# An antibody Fv against Enterococcus plantarum single-stranded DNA-binding protein

The surface covered by this antibody Fv comprised a helix, neighbouring strands and flanking loops of the single-stranded DNA-binding protein from Enterococcus plantarum. All structures and binding effects described here were computed, and none was measured.

Target sequence: MERGSLMNADNLVVLNGRLTKEVDLRYSQNGNAVAKFTVAVSRSRKEQDGSRKADFHNCIAFLKTAEIIADHFIKGSMIGIVGELQDNNYEKDGVKHYNKQIVVDTFGFRESRASSDN

Starting Fv: VH: QVQLVQSGGEVKKPGASVKVSCKASGYTSNYYAISWVRQAPGQGLEWMGWIEPNSGAANYEQKFQGRVTMTTDTSTGTAYMELRSLTSDDTAVYYCARRDLTNIYTNYIPGLDVWGQGTTVTVSS VL: DIQLTQSPDSLAVSLGERATINCKSSQSLFRSYRNKYRLAWYQQKPGQPPKLLIYWASDRFSGVPDRFSGSGSGTDFTLTISSLQAEDVAVYYCQQSHRRPWTFGGGTKVDIK

A model of the two together, with the target as the first chain:
């Protein structure tokens, strides 16, 4: 992929985490692949009980990236994501919902760490 | 050269469990999935599920959900498939097979390119 | 689930003649990013594990003789052995990897006539 100086340097997200469920792969009317999935990312700070809270990030991928992710990543898989944050707002029953999603630019496999108490 | 070497054949009674091993050798990459496929006598090939060793994530076919466990031991390069509550319908040759994930962007081969030699499991009363 | 129907169930072909095996999918196997179809072919000789022959419907796997070729599009796929050899006696399976659960065809047995 050829890039200029930076691909949207003003809006960059990097995540490393685990898929929480199966990838939802669908095709648009034009036949273009769309994949939706959620990545759980553990916080660096531990709670008093020694556990770590997780944040859950909704991700969307398109075309080649969507198909490759759907083929090779399953619930519990480790994944690295580079992408950008976008609005995913909607209105239901007169109530506005202000949501975010991460549009995936690239991804990679990640290795799990050995289980340990931290 | 990548090889998958499976454990030897087993004879089991109904209600027992079997655990088949599959040792990978000749690997230079951690990026692969191990699938388990079985073949009953005179029958075709049946998917059981797959495991991704780097994450330990496993996906099981619905027919086997609740009866099968797939695990890996990364220190030895060995994958395991345990099938519980055996019946005579589980008599089959059990294969492990690799899907190479190293080149998924550029030269991906969507197929099982390396197979173990199979493990015969016979379930008889 | 995507069903794969192979035909014929068995086939007898004289040495040196062409063998043709068909695989029909209940859904298109097209993948736009490769402009290809997510179908593979395997050969299984008696007492042996399957071996990958063809992937992406038409690409020969490393070490597979050129007498093996795959073709087709959409839902209809063909494996052709252009000049049958004695070592080609086997059962041939198609397999789709377009949508999970991934599935195999029922197999086609090829024998010498």
């Amino acid at each position: 992929m050829e890039r200029g100086s930076l691909m949207n340097a003003d809006n960059l997200v990097v995540l490393n985490g685990r898929l929480t469920k199966e990838v939802d792969l669908r095709y648009s009317q034009n036949g273009n692949a769309v994949a939706k999935f959620t990545v759980a990312v553990s916080r660096s700070r531990k709670e008093q009980d020694g556990s770590r809270k997780a944040d859950f990030h909704n991700c969307i991928a398109f075309l080649k990236t969507a198909e490759i992710i759907a083929d090779h990543f399953i619930k519990g898989s480790m994944i690295g994501i580079v992408g950008e944050l976008q609005d995913n707002n909607y209105e239901k029953d007169g109530v506005k919902h202000y949501n975010k999603q991460i549009v995936v630019d690239t991804f990679g496999f990640r290795e799990s760490r050995a289980s340990s108490d931290n | 050269q990548v090889q998958l070497v499976q454990s030897g054949g087993e004879v089991k009674k109904p209600g027992a469990s079997v655990k088949v091993s599959c040792k990978a050798s000749g690997y230079t990459s951690n990026y692969y999935a191990i699938s388990w496929v079985r073949q009953a006598p005179g029958q075709g090939l049946e998917w059981m599920g797959w495991i991704e060793p780097n994450s330990g994530a496993a996906n099981y076919e619905q027919k086997f959900q609740g009866r099968v466990t797939m695990t890996t031991d990364t220190s030895t390069g060995t994958a395991y498939m345990e099938l519980r509550s055996l019946t005579s319908d589980d008599t089959a040759v059990y294969y492990c097979a690799r899907r190479d994930l190293t080149n998924i962007y550029t030269n991906y081969i969507p197929g099982l390119d390396v197979w173990g030699q199979g493990t015969t499991v016979t379930v008889s009363s | 689930d995507i069903q794969l129907t192979q035909s014929p169930d068995s086939l007898a072909v004289s040495l040196g003649e062409r063998a043709t095996i068909n695989c029909k999918s209940s859904q298109s196997l097209f993948r736009s990013y490769r402009n290809k179809y997510r179908l593979a072919w395997y050969q299984q000789k008696p007492g042996q594990p399957p071996k990958l022959l063809i992937y992406w419907a038409s690409d020969r796997f490393s070490g597979v003789p050129d007498r093996f070729s795959g073709s087709g599009s959409g839902t209809d796929f063909t494996l052709t052995i252009s000049s049958l050899q004695a070592e080609d006696v086997a059962v041939y399976y198609c397999q789709q990897s377009h949508r999970r659960p991934w599935t195999f065809g029922g197999g086609t047995k090829v024998d010498i006539k």

Binder residues are marked HC (heavy chain) or LC (light chain), and numbering is sequential along each chain. At the start, CDR-H3 lay against target I68, H72, F107 and F109, CDR-H2 covered target I74, S77 and M78, and LC arginines paired with target E22, E67 and D71. Each mutant was compared with the parent sequence, the best design up to that point.

## 1. HC N54Y/L101A

The binder bearing HC N54Y/L101A underperformed the parent sequence in prediction. HC N54 had touched target E111 and formed a main-chain hydrogen bond with S112, while HC L101 lay against target H72 and F109. The mutant could not be placed reliably. Either a bulky ring in CDR-H2 or the loss of leucine's hydrophobic surface could have been responsible.

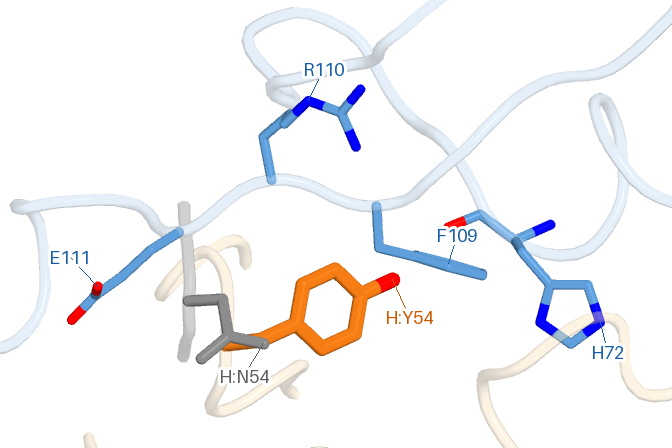
HC N54Y near target R110 and E111, with the old side chain in gray, the new in orange and target residues in blue. The close-ups each come from a single predicted structure, whose polar contacts are dashed; the text counts only contacts that most of the models share.

## 2. HC Y108M and LC S32D

With HC Y108M and LC S32D, the modelled complex seemed much more loosely bound. HC Y108 had rested against target H72, and LC S32 had grazed target G31 and E67. No dependable arrangement emerged. Methionine gave up an aromatic contact, and aspartate may have been repelled by E67, but the two effects were not separated.

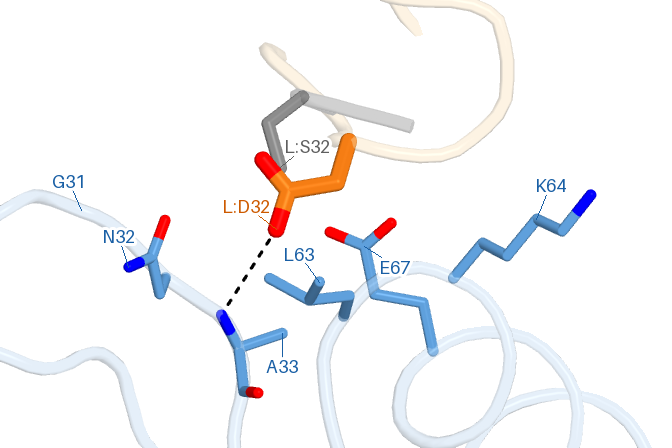
LC S32D near target G31, N32 and E67.

## 3. HC N30H and LC Y33K

HC N30H with LC Y33K produced much weaker predicted binding. HC N30 had only brushed target E111, whereas LC Y33 had lain along target K64, E67 and I68. The mutant's position was uncertain. I suspect the lysine, which removed a broad ring and would put a positive charge near K64.

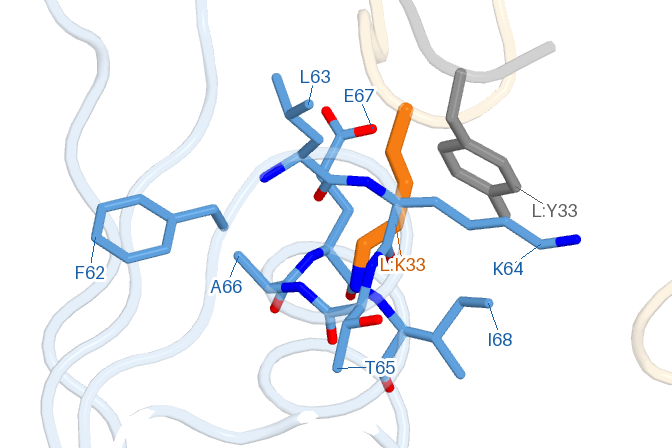
LC Y33K laid onto the earlier design's pose, beside target K64, E67 and I68.

## 4. HC A58V/N59F

The binder bearing HC A58V/N59F was predicted to outperform the parent sequence. HC A58 had skimmed target I74, and valine lightly touched both I74 and K75. HC N59 had contacted target I74, while phenylalanine leaned against E22. Hydrogen bonds also appeared from HC E52 to target S77 and from LC S32 and Y33 to target E67. The larger nonpolar side chains may have seated the Fv better, though neither can be credited alone. Both were carried forward.

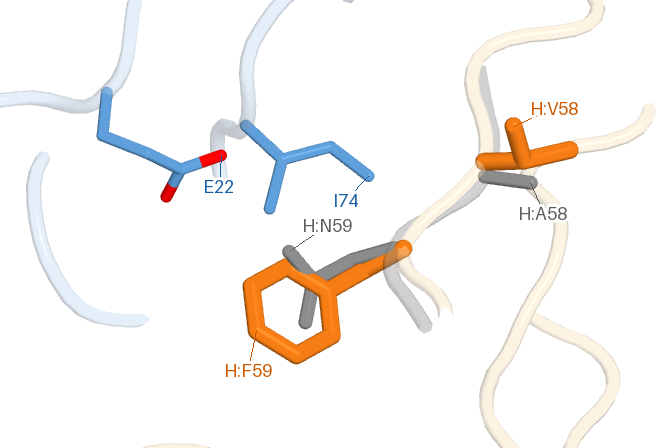
HC A58V/N59F with target E22 and I74.

## 5. HC R99H

With HC R99H, the computed complex seemed far more loosely bound. The arginine had hydrogen-bonded to target H72, and the mutant found no well-defined placement. This single replacement suggested that arginine's reach or charge mattered, since histidine is shorter and mostly neutral.

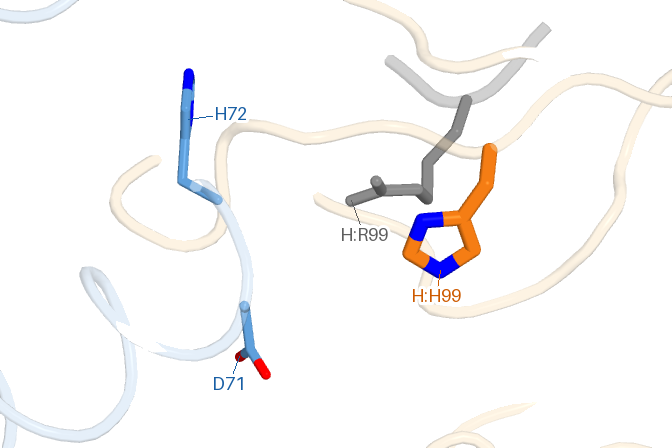
HC R99H beside target D71 and H72.

## 6. HC Y105E and LC R34Q

HC Y105E together with LC R34Q gave much weaker predicted binding. HC Y105 had covered target I68 and F107 and hydrogen-bonded to the F107 backbone, while LC R34 had no consistent partner. The mutant's orientation was unresolved. A carboxylate on that hydrophobic patch seemed the likelier cause.

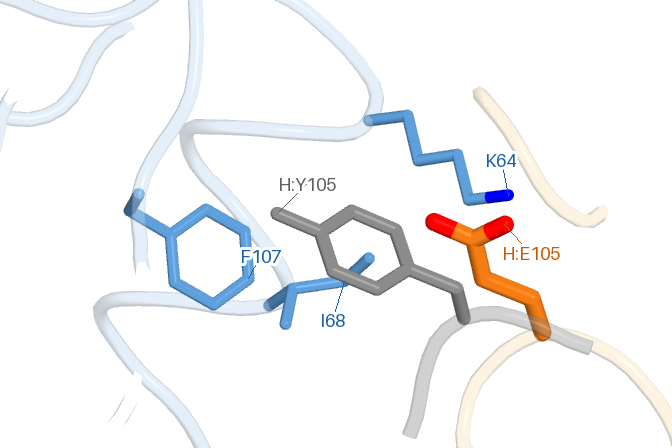
HC Y105E with target K64, I68 and F107.

## 7. HC Y108T and LC R34Q

The binder bearing HC Y108T and LC R34Q fell far short of the parent sequence in prediction. No trustworthy complex was obtained. LC R34 had no lasting contact to lose, but HC Y108 had met target H72. Threonine, like methionine earlier, lacks a ring to lay against that histidine, although neither was tested alone.

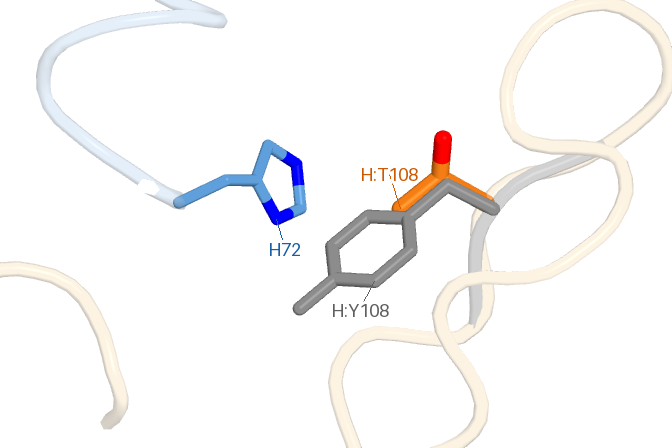
HC Y108T laid onto the earlier design's pose, next to target H72.

## 8. LC S32R/R34Q

With LC S32R/R34Q, the modelled complex seemed more tightly bound. LC S32 had hydrogen-bonded to target E67, whereas the longer arginine reached the backbone of target N30 and G31. LC Q34 came into light contact with target K64, E67 and I68. LC Y33 lost its I68 contact and its backbone bond to E67, but met target L63 and A33 and bonded to the A33 backbone.

CDR-L1 thus appeared to gain a hold on more of the target. Both replacements were kept. The presence of LC R34Q here also pointed to the HC replacements as the trouble in mutants 6 and 7.

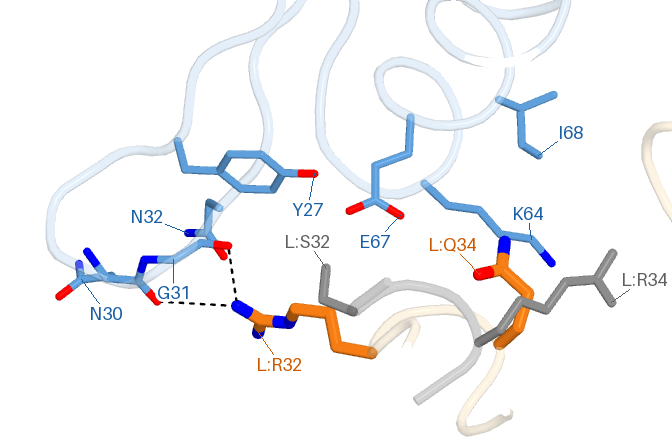
LC S32R/R34Q with target N30, G31, K64, E67 and I68.

## 9. HC Y105S and LC Y33K

HC Y105S with LC Y33K produced far weaker computed binding. HC Y105 had contacted target F107 and bonded to its backbone, and LC Y33 had spanned target A33, L63, K64 and E67. The mutant had no convincing binding mode. Removing two rings probably cost substantial buried surface, in unknown shares.

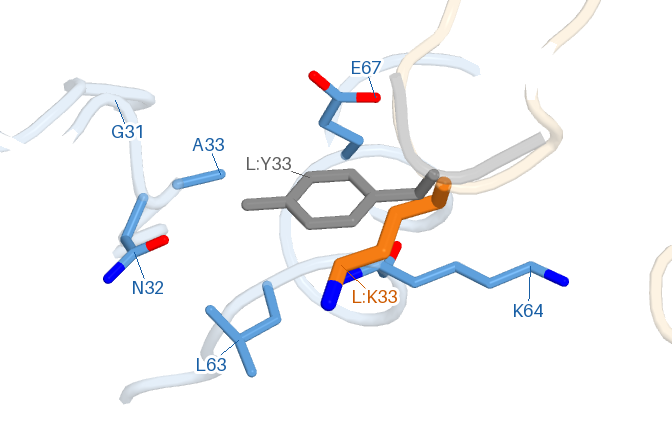
LC Y33K laid onto the earlier design's pose, among target A33, L63, K64 and E67.

## 10. HC P110S

The binder bearing HC P110S was predicted to perform much like the parent sequence. Neither proline nor serine made a persistent target contact at this CDR-H3 position. A hydrogen bond from HC N30 to target E111 disappeared without evident cost. The replacement was not kept.

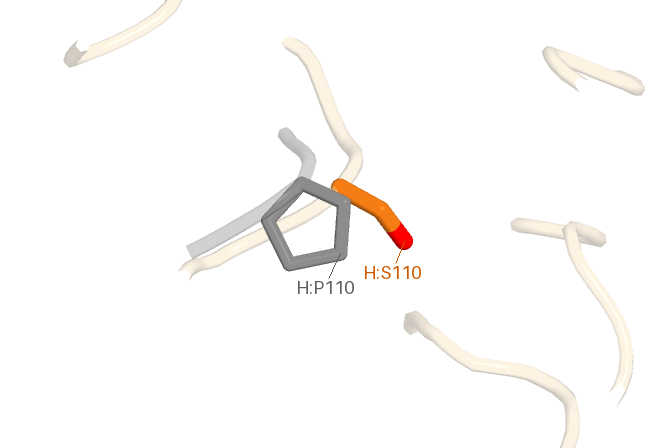
HC P110S, with no target residue close enough to be drawn.

## 11. HC S55T/Y105W

With HC S55T/Y105W, the predicted complex seemed much more loosely bound. HC S55 had nestled against target S77 and M78 with a backbone hydrogen bond to R18, and HC Y105 had engaged target F107. The mutant could not be positioned with confidence. Both replacements added bulk, so either site may have become crowded.

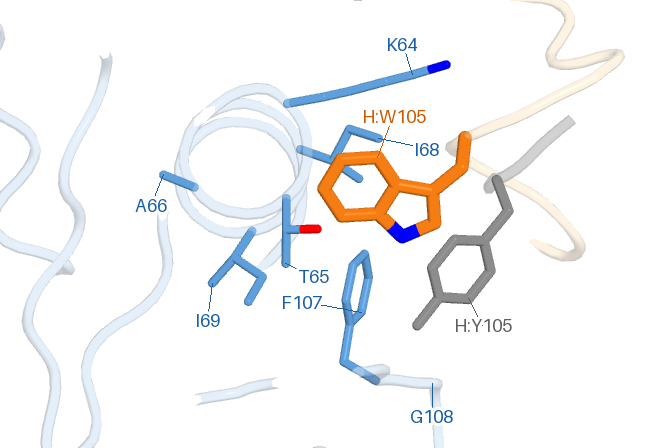
HC Y105W laid onto the earlier design's pose, near target K64, I68 and F107.

## 12. HC E52F/S55P

HC E52F/S55P gave weaker predicted binding. The Fv adopted a different pose. HC E52 had hydrogen-bonded to target S77, but phenylalanine sat against I68, H72 and F109. HC P55 merely grazed target T106 and F107, far removed in sequence from the serine's partners R18, S77 and M78. The new hydrophobic contacts apparently did not compensate for the original CDR-H2 interactions.

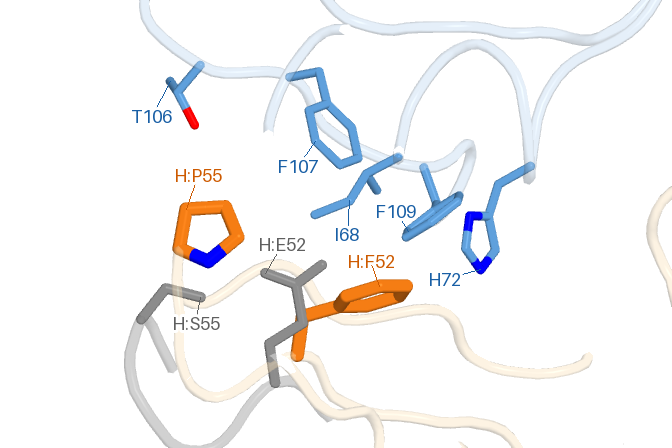
HC E52F/S55P with target I68, H72, T106, F107 and F109, the old binder laid onto the new pose.

## 13. HC S55T

The binder bearing HC S55T alone greatly underperformed the parent sequence in prediction. The pose shifted, and threonine retained the contact with target M78 but lost S77 and the backbone bond to R18. One extra methyl group was enough, suggesting a site too snug for a branched residue. This could account for mutant 11, leaving the effect of HC Y105W unknown.

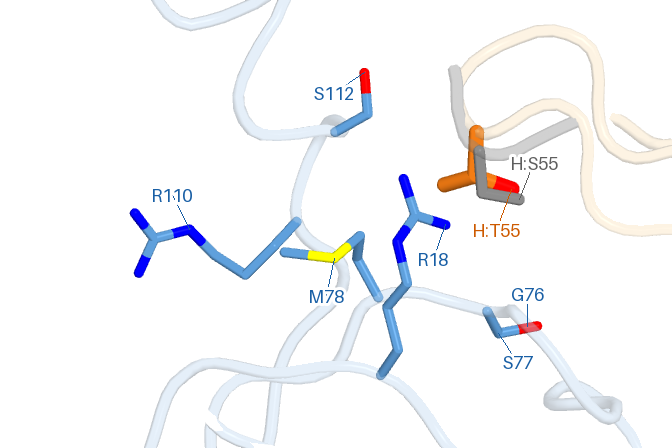
HC S55T with target R18, S77 and M78.

## 14. LC R38K

With LC R38K, the modelled complex seemed more tightly bound. Lysine preserved the salt bridge to target D71 but dropped arginine's hydrogen bond to H72. HC Y105 gained contact with target K64, and LC R32 bonded to target N32, while the bonds from HC N30 to target E111 and from HC Y105 to the target F107 backbone were lost. These mixed changes did not clearly explain the gain. The lysine was carried forward.

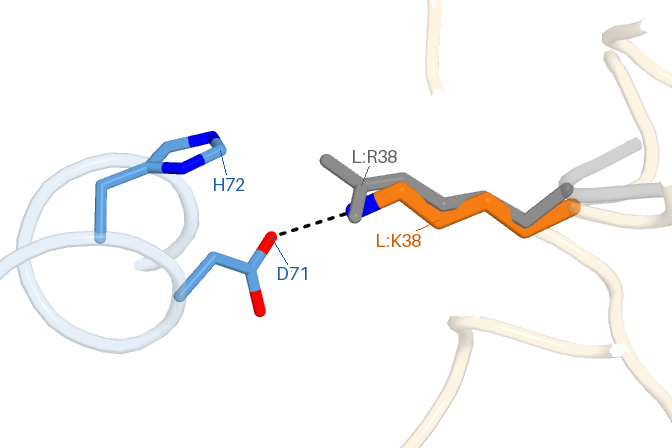
LC R38K beside target D71 and H72.

## 15. HC Y105E

HC Y105E on its own produced weaker predicted binding. Tyrosine had contacted target E2, K64, I68 and F107, with a backbone hydrogen bond to K64. Glutamate kept only the F107 contact. As mutant 6 had suggested, an acid seemed a poor substitute for a ring across this partly hydrophobic surface.

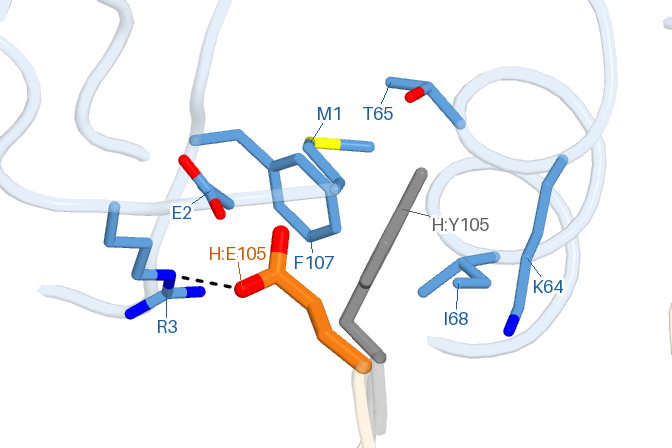
HC Y105E with target E2, K64, I68 and F107.

## The final design and the target's preferences

The best design was mutant 14, carrying HC A58V/N59F and LC S32R/R34Q/R38K. It was predicted to bind far better than the starting Fv, with a confidently modelled interface in which HC F59 lay against target I74.

Final Fv: VH: QVQLVQSGGEVKKPGASVKVSCKASGYTSNYYAISWVRQAPGQGLEWMGWIEPNSGAVFYEQKFQGRVTMTTDTSTGTAYMELRSLTSDDTAVYYCARRDLTNIYTNYIPGLDVWGQGTTVTVSS VL: DIQLTQSPDSLAVSLGERATINCKSSQSLFRRYQNKYKLAWYQQKPGQPPKLLIYWASDRFSGVPDRFSGSGSGTDFTLTISSLQAEDVAVYYCQQSHRRPWTFGGGTKVDIK

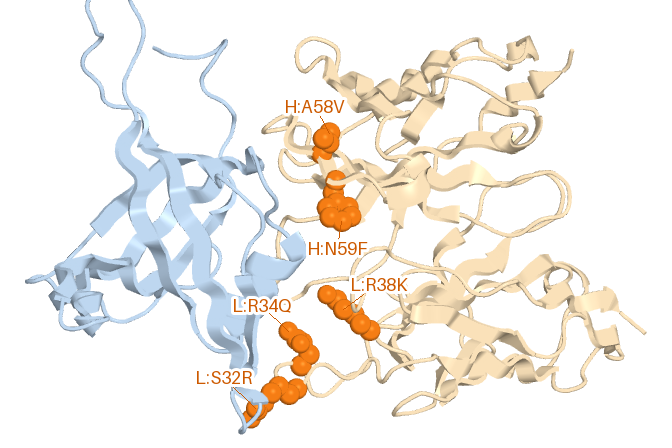
The whole final complex, with the target in pale blue, the binder in pale orange and side chains differing from the start as orange spheres.

The predictions favored hydrophobic and aromatic CDR-H3 residues over target I68, H72, F107 and F109, supplied by HC L101, I104, Y105 and Y108, with HC R99 reaching H72. In CDR-H2 they favored a small serine at HC 55 beside target R18, S77 and M78, and, as a pair, nonpolar HC V58 and F59 near target I74. Target E22, E67 and D71 were met by positive partners at LC 100, 31 and 38, with lysine preferred over arginine at the last. LC R32, introduced with Q34, reached target N30 to N32, while LC Y33 covered A33 and L63.

The predictions argued most directly against threonine at HC 55, histidine at HC 99 and glutamate at HC 105. They also discouraged removing the rings at HC 108 and LC 33, although that evidence came only from paired replacements.